# Mutating a minibinder against a Sinobacterium outer membrane protein

The target is an outer membrane protein from Sinobacterium.

Target sequence: MKKTLLVSAIALALCSQAQADNIGIYAGAYSWQPELSGDGNLGNYNYDLDSDDNATSYYVAFEHPIPLLPNARLQRTDLSSRSKDSTELDLSHTDATLYYNILDNWVHFDLGLTGRFFDGKVDNGIQKASIDDTVPMLYANMMVELPFNLYAGITGNVARHFDNDTEIYDFTARVGWEAILGLGVEAGYRTFDTKMKDLKHAEVDSSMKGPYLGLSYHF

Starting binder, the first reference: QDDDDDDEEFRLEFFEVFFLAQLNPDGLDEFLEFFLDAAAGRMSPSEMRRMMRRMRRRFRRRLAAQ

Co-folded model of the target and the binder:
């Protein structure tokens, strides 16, 4: 089964298992405005990146009462950037996260593991290389409930794999307001640093950081 | 009680199996089938533990053979 079909099957199956009793369904979508910097290579061609871009991200998460089974989260980030020399870096990815709630009161703290599935590329118009590796990462999320239906939180996914020289540091700080009936707005700042040097036919060393704004919803 | 330690060991093994599945191309399909069966309530806790141990051993063996 292709990774995209696998992730879609997970999402559909989790939606079909949603029950009224102690089920939390969380969803959201945001527009992210990263400033890209970095470099890499494509075969023997070296490239540098410096651009301002727009990206879209959306997620759904399911929290459930089944003992011992972790909660699940799926997030898609569509992220493509083009340098001034017309090299395209596409770092689009889908995240599947399994996590447990460690604290679940006015402070919410989650720990887990993410599989990040890249389906991107480096393309200079003459050569291109696919970026379609899977990167396991440690996941942590902390959120505090504030007065007036406000909340603030941080989320992190980190990977350091020495055997293939892959490093990912992906952090989000956010604040939000649940306006009505589970619907809210959220603003934040995401930093996504990635170094992948043992990719097939390419190397990537990029930093993408910037603000985002979006909507959130929980049932 | 000692049951809490067994549960923590299960959770850690769950993460290990998920990690190993990502490193094996066919592993994610097998893991997904297991996760969906468990989420649908078609597995007892003892069945989940047994399946987890089977997948862990199989994935470790496949990685060692690479």
């Amino acid at each position: 089964m292709k990774k995209t079909l696998l992730v879609s099957a997970i999402a559909l199956a989790l939606c079909s298992q949603a029950q009224a009793d102690n089920i939390g369904i969380y969803a959201g979508a945001y527009s992210w405005q990263p400033e890209l910097s970095g470099d890499g290579n494509l075969g023997n061609y070296n490239y540098d990146l410096d651009s301002d871009d727009n990206a879209t991200s959306y997620y759904v998460a399911f929290e459930h009462p089944i003992p011992l089974l972790p909660n699940a989260r799926l997030q898609r980030t569509d992220l493509s950037s083009r340098s001034k020399d017309s090299t395209e870096l596409d770092l689009s990815h889908t995240d599947a996260t399994l996590y447990y709630n460690i604290l679940d009161n006015w402070v919410h703290f989650d720990l887990g593991l993410t599989g990040r599935f890249f389906d991107g590329k480096v393309d200079n118009g003459i050569q291109k290389a696919s970026i379609d590796d899977t990167v396991p990462m440690l996941y942590a999320n902390m959120m505090v409930e504030l007065p007036f239906n406000l909340y603030a939180g941080i989320t992190g996914n980190v990977a350091r794999h020495f055997d293939n020289d892959t490093e990912i540091y992906d952090f989000t700080a956010r604040v939000g307001w649940e306006a009505i009936l589970g619907l809210g707005v959220e603003a934040g700042y995401r930093t996504f640093d990635t170094k992948m040097k043992d990719l097939k036919h390419a190397e990537v060393d990029s930093s993408m950081k910037g603000p985002y704004l979006g909507l959130s919803y929980h049932f | 009680q000692d049951d809490d330690d067994d549960d923590e060991e299960f959770r850690l093994e769950f993460f290990e199996v998920f990690f190993l599945a990502q490193l094996n191309p066919d592993g994610l399909d097998e893991f997904l089938e297991f996760f969906l069966d468990a989420a649908a309530g078609r597995m007892s806790p003892s069945e989940m533990r047994r399946m987890m141990r089977r997948m862990r051993r199989r994935f470790r063996r496949r990685l060692a053979a690479q």

All structures here are modeled, and every effect on binding is a prediction drawn from them, not a measurement.

## The central aromatic patch and its edges

Q: What does p.Asp29Ile, in binder helix 2, do?

A: It is predicted to diminish binding greatly, so the reference stays. Asp29 hydrogen-bonds to the backbone of target Met1, which an isoleucine side chain cannot do. That loss may contribute, but the mutant cannot be placed reliably on the target.

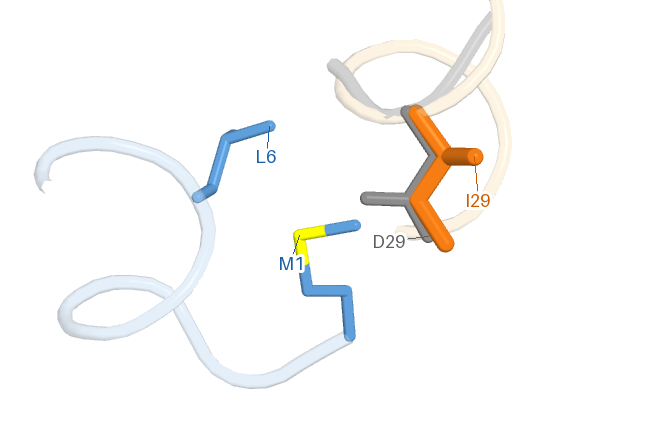
p.Asp29Ile laid onto the reference pose, with the old side chain gray, the new one orange, and target Met1 and Leu6 blue. Only one of the repeated predictions is pictured each time, with dashes for its possible hydrogen bonds; only those that persist from model to model count as bonds in the text.

Q: How does p.Phe18Leu, in helix 1, fare?

A: Predicted binding diminishes sharply, and the mutation is dropped. Phe18 rests against target Leu98 and Leu113, while the leucine design has no dependable pose. Being hydrophobic is apparently not enough here, and the broad ring may be needed to span both residues.

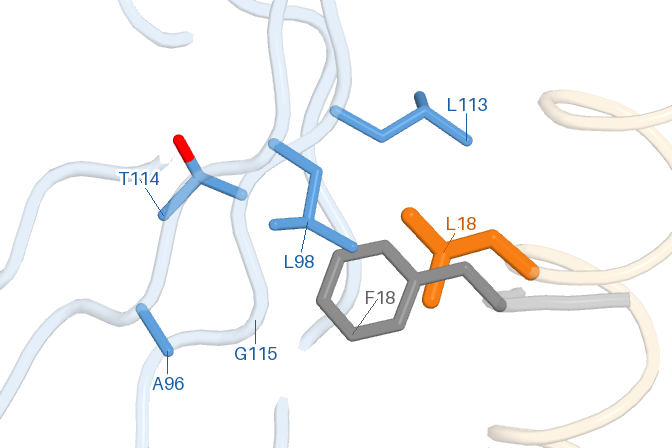
p.Phe18Leu beside target Ala96, Leu98 and Leu113.

Q: What follows from p.Leu23His, also in helix 1?

A: This too is predicted to diminish binding greatly, so Leu23 stays. It only grazes target Pro136, yet with the more polar histidine the binder's placement becomes uncertain. So faint a contact does not explain the size of the effect.

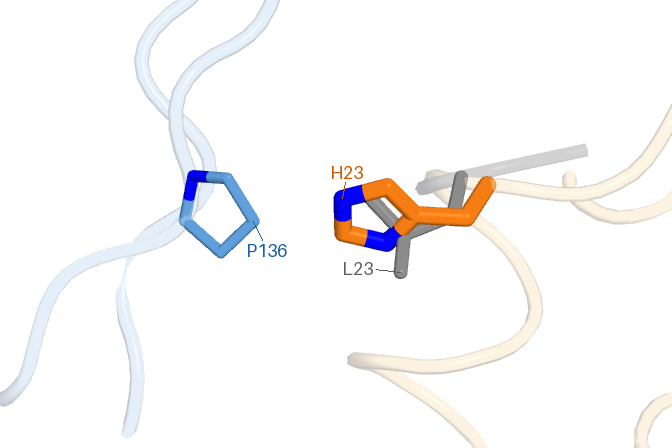
p.Leu23His near target Pro136.

Q: What happens with p.Phe15Tyr in helix 1 plus p.Asp29Tyr in helix 2?

A: The pair strongly diminishes predicted binding and is set aside. Phe15 lies against target Tyr100 and Gly112, where an added hydroxyl might be buried without a partner. Replacing Asp29 also removes the carboxylate that bonds to target Met1. No reliable pose emerges, and neither mutation can be singled out.

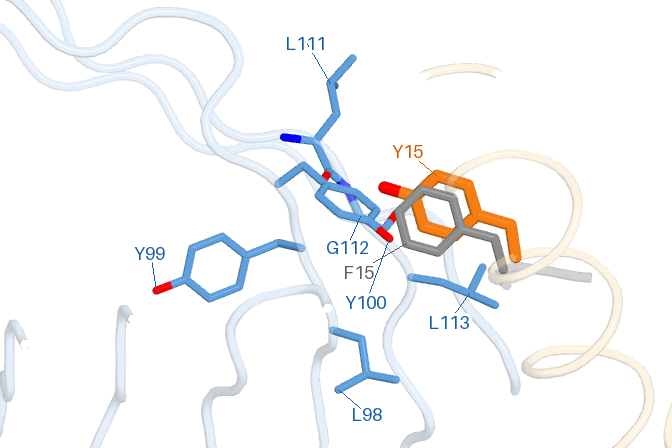
p.Phe15Tyr overlaid on the reference pose, with target Leu98, Tyr100, Gly112 and Leu113.

Q: What is the effect of p.Phe31Ile in helix 2?

A: Binding is predicted to diminish greatly, and the reference holds. Phe31 contacts target Leu98, whereas Ile31 meets target Leu113 with the binder in a different pose. The ring may help maintain the original arrangement in a way that a shorter, branched side chain cannot.

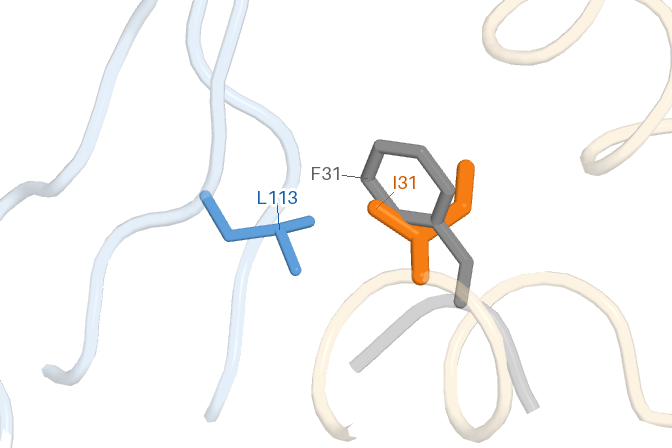
p.Phe31Ile with target Leu113, the old binder laid onto the new pose.

## Along helix 1 and across to helix 2

Q: How does a design with p.Phe10Met and p.Phe14Lys, both in helix 1, compare?

A: Its predicted binding is much diminished, and it is discarded. In the reference, Phe10 touches target Leu68, and Phe14 covers target Leu69, Pro70 and Leu98. The new pose is unresolved. A charge on that nonpolar surface is a plausible cost, though the loss of the Phe10 ring may also matter.

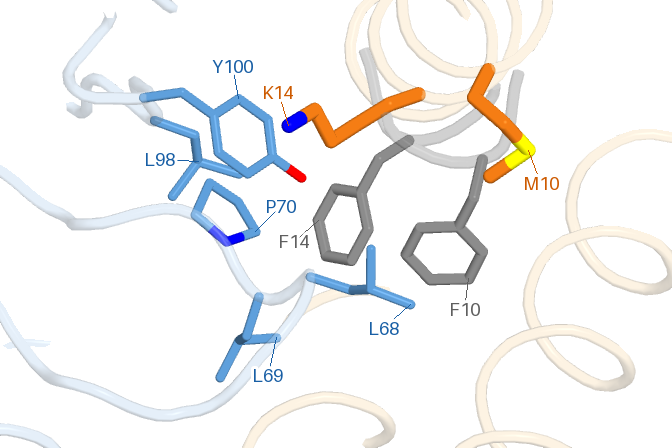
p.Phe14Lys and p.Phe10Met overlaid on the reference pose, with target Leu68, Leu69, Pro70 and Leu98.

Q: What about p.Gln22Trp in helix 1 with p.Leu36Ala in helix 2?

A: Together they are predicted to diminish binding severely, and neither is kept. Gln22 sits against target Thr134 and Pro136, and Leu36 against target Ala13. Tryptophan could crowd the first site while alanine falls short of the second, but there is no trustworthy pose to confirm either idea.

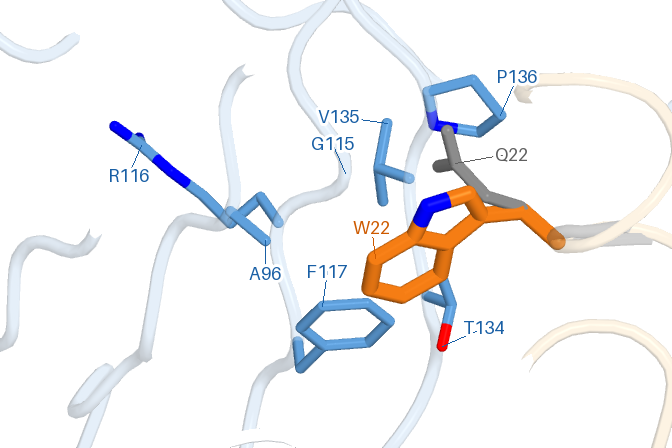
p.Gln22Trp overlaid on the reference pose, with target Phe117, Thr134 and Pro136.

Q: What results from p.Arg11Trp in helix 1 and p.Leu32Met in helix 2?

A: Modeled binding diminishes steeply, leaving the reference unchanged. Arg11 leans on target Tyr100, and Leu32 on target Leu6 and Ile10. One mutation trades a flexible, charged side chain for a bulky ring, and the other trades a branched chain for a more flexible one. Their new contacts and separate effects are unknown.

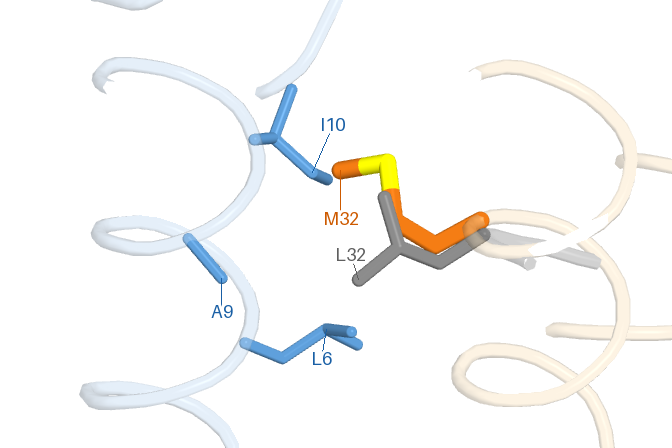
p.Leu32Met overlaid on the reference pose, with target Leu6, Ala9 and Ile10.

Q: How do p.Phe19Arg and p.Gln22His, a turn apart in helix 1, perform?

A: They are predicted to diminish binding greatly and are not carried forward. Both original residues touch target Pro136, and Gln22 also reaches target Thr134. Aromatic rings pack well against proline, so charged arginine may be a poor substitute. However, the mutant's placement is uncertain, and histidine could share the responsibility.

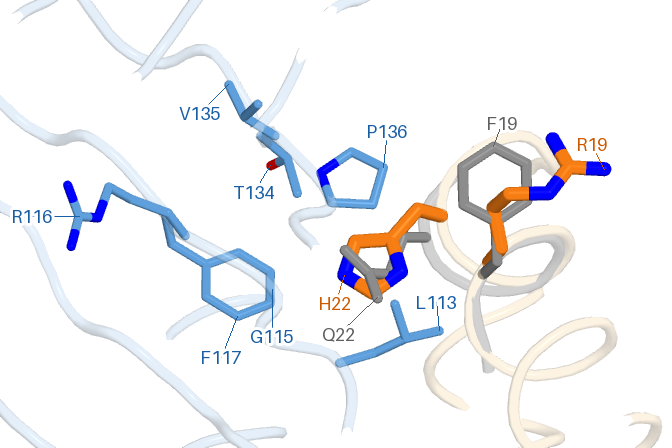
p.Gln22His and p.Phe19Arg near target Leu113, Thr134 and Pro136.

## The target loop around Leu69 and the edge at Phe117

Q: What does p.Ala39Met do in helix 2?

A: It is predicted to boost binding, and this design becomes the reference. Ala39 only brushes target Gln17, Ile66 and Leu69, whereas Met39 settles against target Phe62, His64, Ile66 and Leu69. The long, flexible, nonpolar side chain appears to fill space that alanine leaves empty. Elsewhere, binder Phe19 gains contact with target Leu113, and binder Phe35 loses target Leu69.

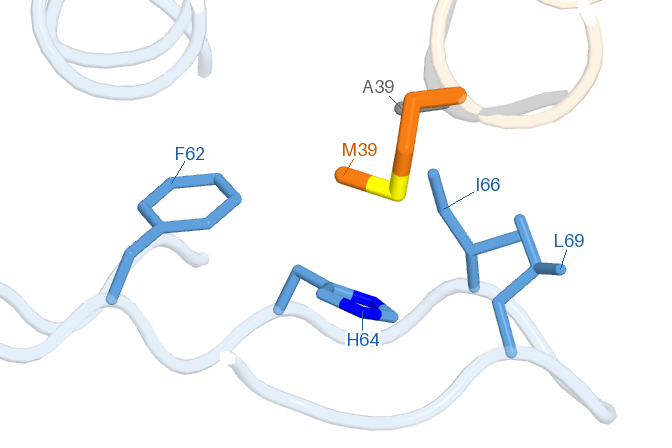
p.Ala39Met among target Phe62, His64, Ile66 and Leu69.

Q: With Met39 in place, how does p.Asp7Asn in helix 1 fare?

A: Predicted binding diminishes, so Asp7 remains. Both side chains lie against target Leu68, and the contacts do not explain the difference. Since the two are similar in shape, the negative charge may matter, perhaps by stabilizing the start of the helix.

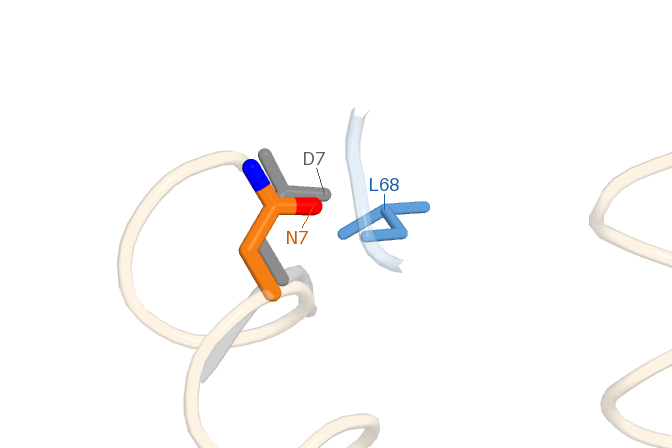
p.Asp7Asn beside target Leu68.

Q: What comes of p.Leu28Phe in helix 2?

A: The mutation is predicted to diminish binding and is dropped. Leu28 touches target Phe117, and Phe28 adds target Leu6, Ile10 and Ala96. Binder Phe15, Leu23 and Leu32 also gain contacts. However, binder Phe19, Gln22 and Met39 lose target Leu113, Thr134 and Ile66, respectively. The larger ring may gain its local packing at the expense of the fit elsewhere.

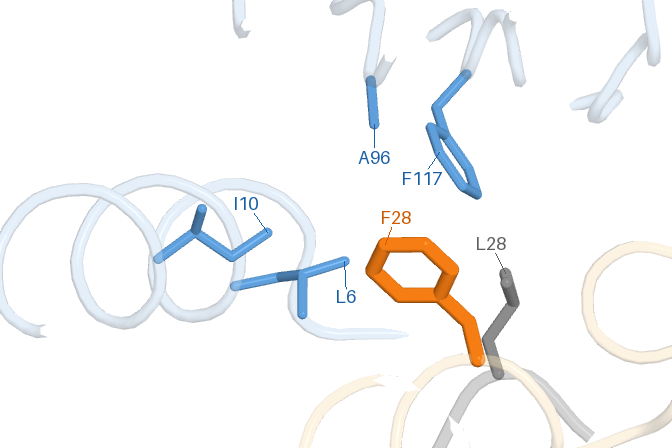
p.Leu28Phe with target Leu6, Ile10, Ala96 and Phe117.

Q: What happens when p.Asp7Ile in helix 1 accompanies p.Ala38Leu in helix 2?

A: Binding is predicted to diminish greatly, and the reference stands. Ile7 merely skims target Pro67 and Leu68, while Leu38 contacts target Leu69 as alanine does. Binder Arg11 gains a hydrogen bond to the backbone of target Pro67, but binder Phe14, Gln22 and Phe35 lose target Leu69, Thr134 and Pro70, respectively. Either the lost charge or the added bulk could be unsettling the packing.

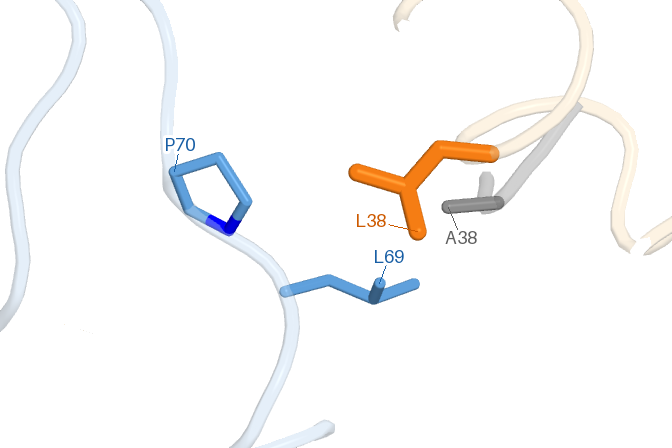
p.Ala38Leu next to target Leu69 and Pro70.

## The target's prolines and N-terminus

Q: How does p.Phe14Tyr combine with p.Gln22Glu in helix 1?

A: The combination sharply diminishes predicted binding and is discarded. It adds a hydroxyl to the ring facing target Leu69, Pro70 and Leu98, and a charge to the side chain facing target Thr134 and Pro136. Either group could be costly to bury, although the design yields no reliable pose to show this.

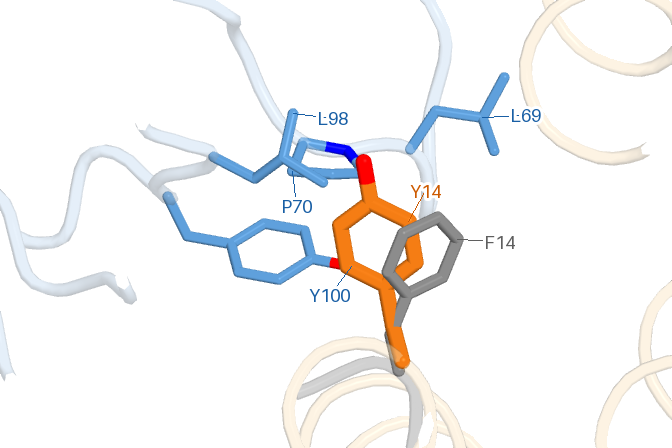
p.Phe14Tyr overlaid on the reference pose, with target Leu69, Pro70, Leu98 and Tyr100.

Q: What does p.Asp29Ile do now that the reference carries Met39?

A: It is predicted to diminish binding again, less severely, and Asp29 stays. Here the aspartate only grazes target Lys2, and isoleucine finds no lasting contact. The earlier hydrogen bond therefore seems not to be the whole explanation. An acid may suit both the target's positively charged N-terminus and the beginning of helix 2.

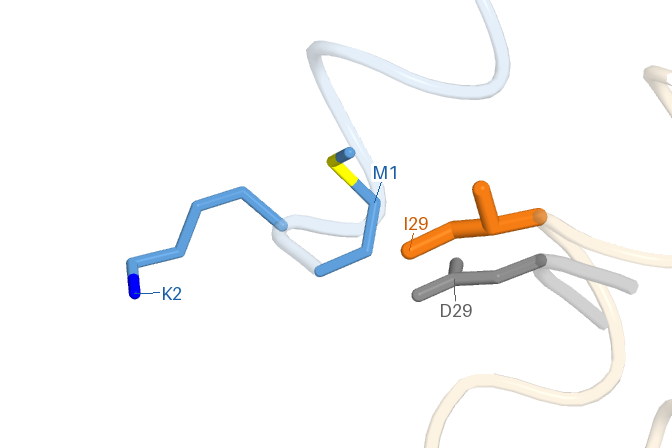
p.Asp29Ile near target Met1 and Lys2.

Q: What is the effect of p.Phe19Tyr in helix 1 with p.Phe35Tyr in helix 2?

A: The pair is predicted to boost binding, and both mutations join the reference. Tyr35 keeps the phenylalanine's contacts with target Pro70 and Leu98, adds target Ala72, and hydrogen-bonds to the Pro70 backbone. Tyr19 retains target Pro136 but gives up Leu113. Binder Phe15, Leu23 and Leu32 pick up target Leu113, Pro136 and Ile10, respectively. A hydroxyl that finds a partner while its ring stays packed is a plausible source of the gain, but neither mutation is tested alone.

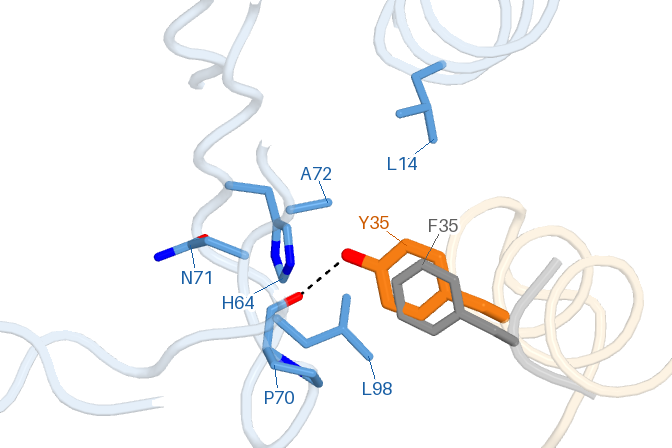
p.Phe35Tyr with target Pro70, Asn71, Ala72 and Leu98.

## The interface as a whole

The best design carries p.Phe19Tyr, p.Phe35Tyr and p.Ala39Met, which together are predicted to boost binding greatly over the start.

Final binder: QDDDDDDEEFRLEFFEVFYLAQLNPDGLDEFLEFYLDAMAGRMSPSEMRRMMRRMRRRFRRRLAAQ

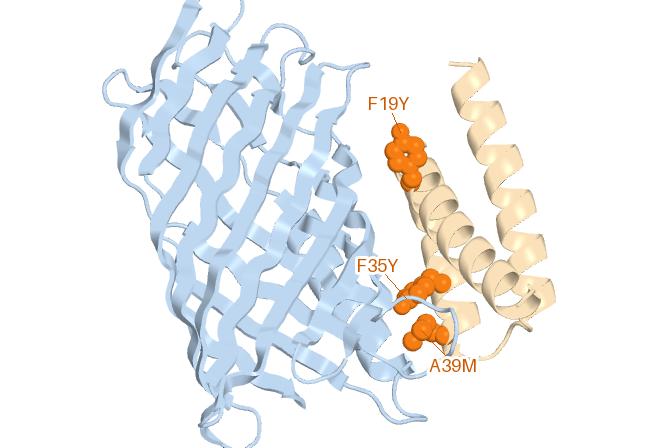
The final complex, with the target pale blue, the binder pale orange, and the side chains from p.Phe19Tyr, p.Phe35Tyr and p.Ala39Met as orange spheres.

The predictions favor a binder that lays aromatic rings across the target's Leu68 to Pro70 loop and its strand surface around Leu98, Tyr100 and Leu113. Single mutations support keeping binder Phe18 and Phe31, while the case for Phe10, Phe14 and Phe15 rests on their contacts and on paired mutations. A long, nonpolar methionine is favored at binder position 39, reaching toward target Phe62 and His64. Tyrosines at 19 and 35 are favored as a pair, each against a target proline.

At the binder's edges, the predictions prefer aspartate at 7 and 29, leucine at 23 and 28 and, less certainly, glutamine at 22. They argue against shrinking the central rings to aliphatic side chains or enlarging Leu28 to phenylalanine, despite the contacts this adds. More tentatively, they disfavor placing charges or unpartnered hydroxyls on the target's nonpolar surface.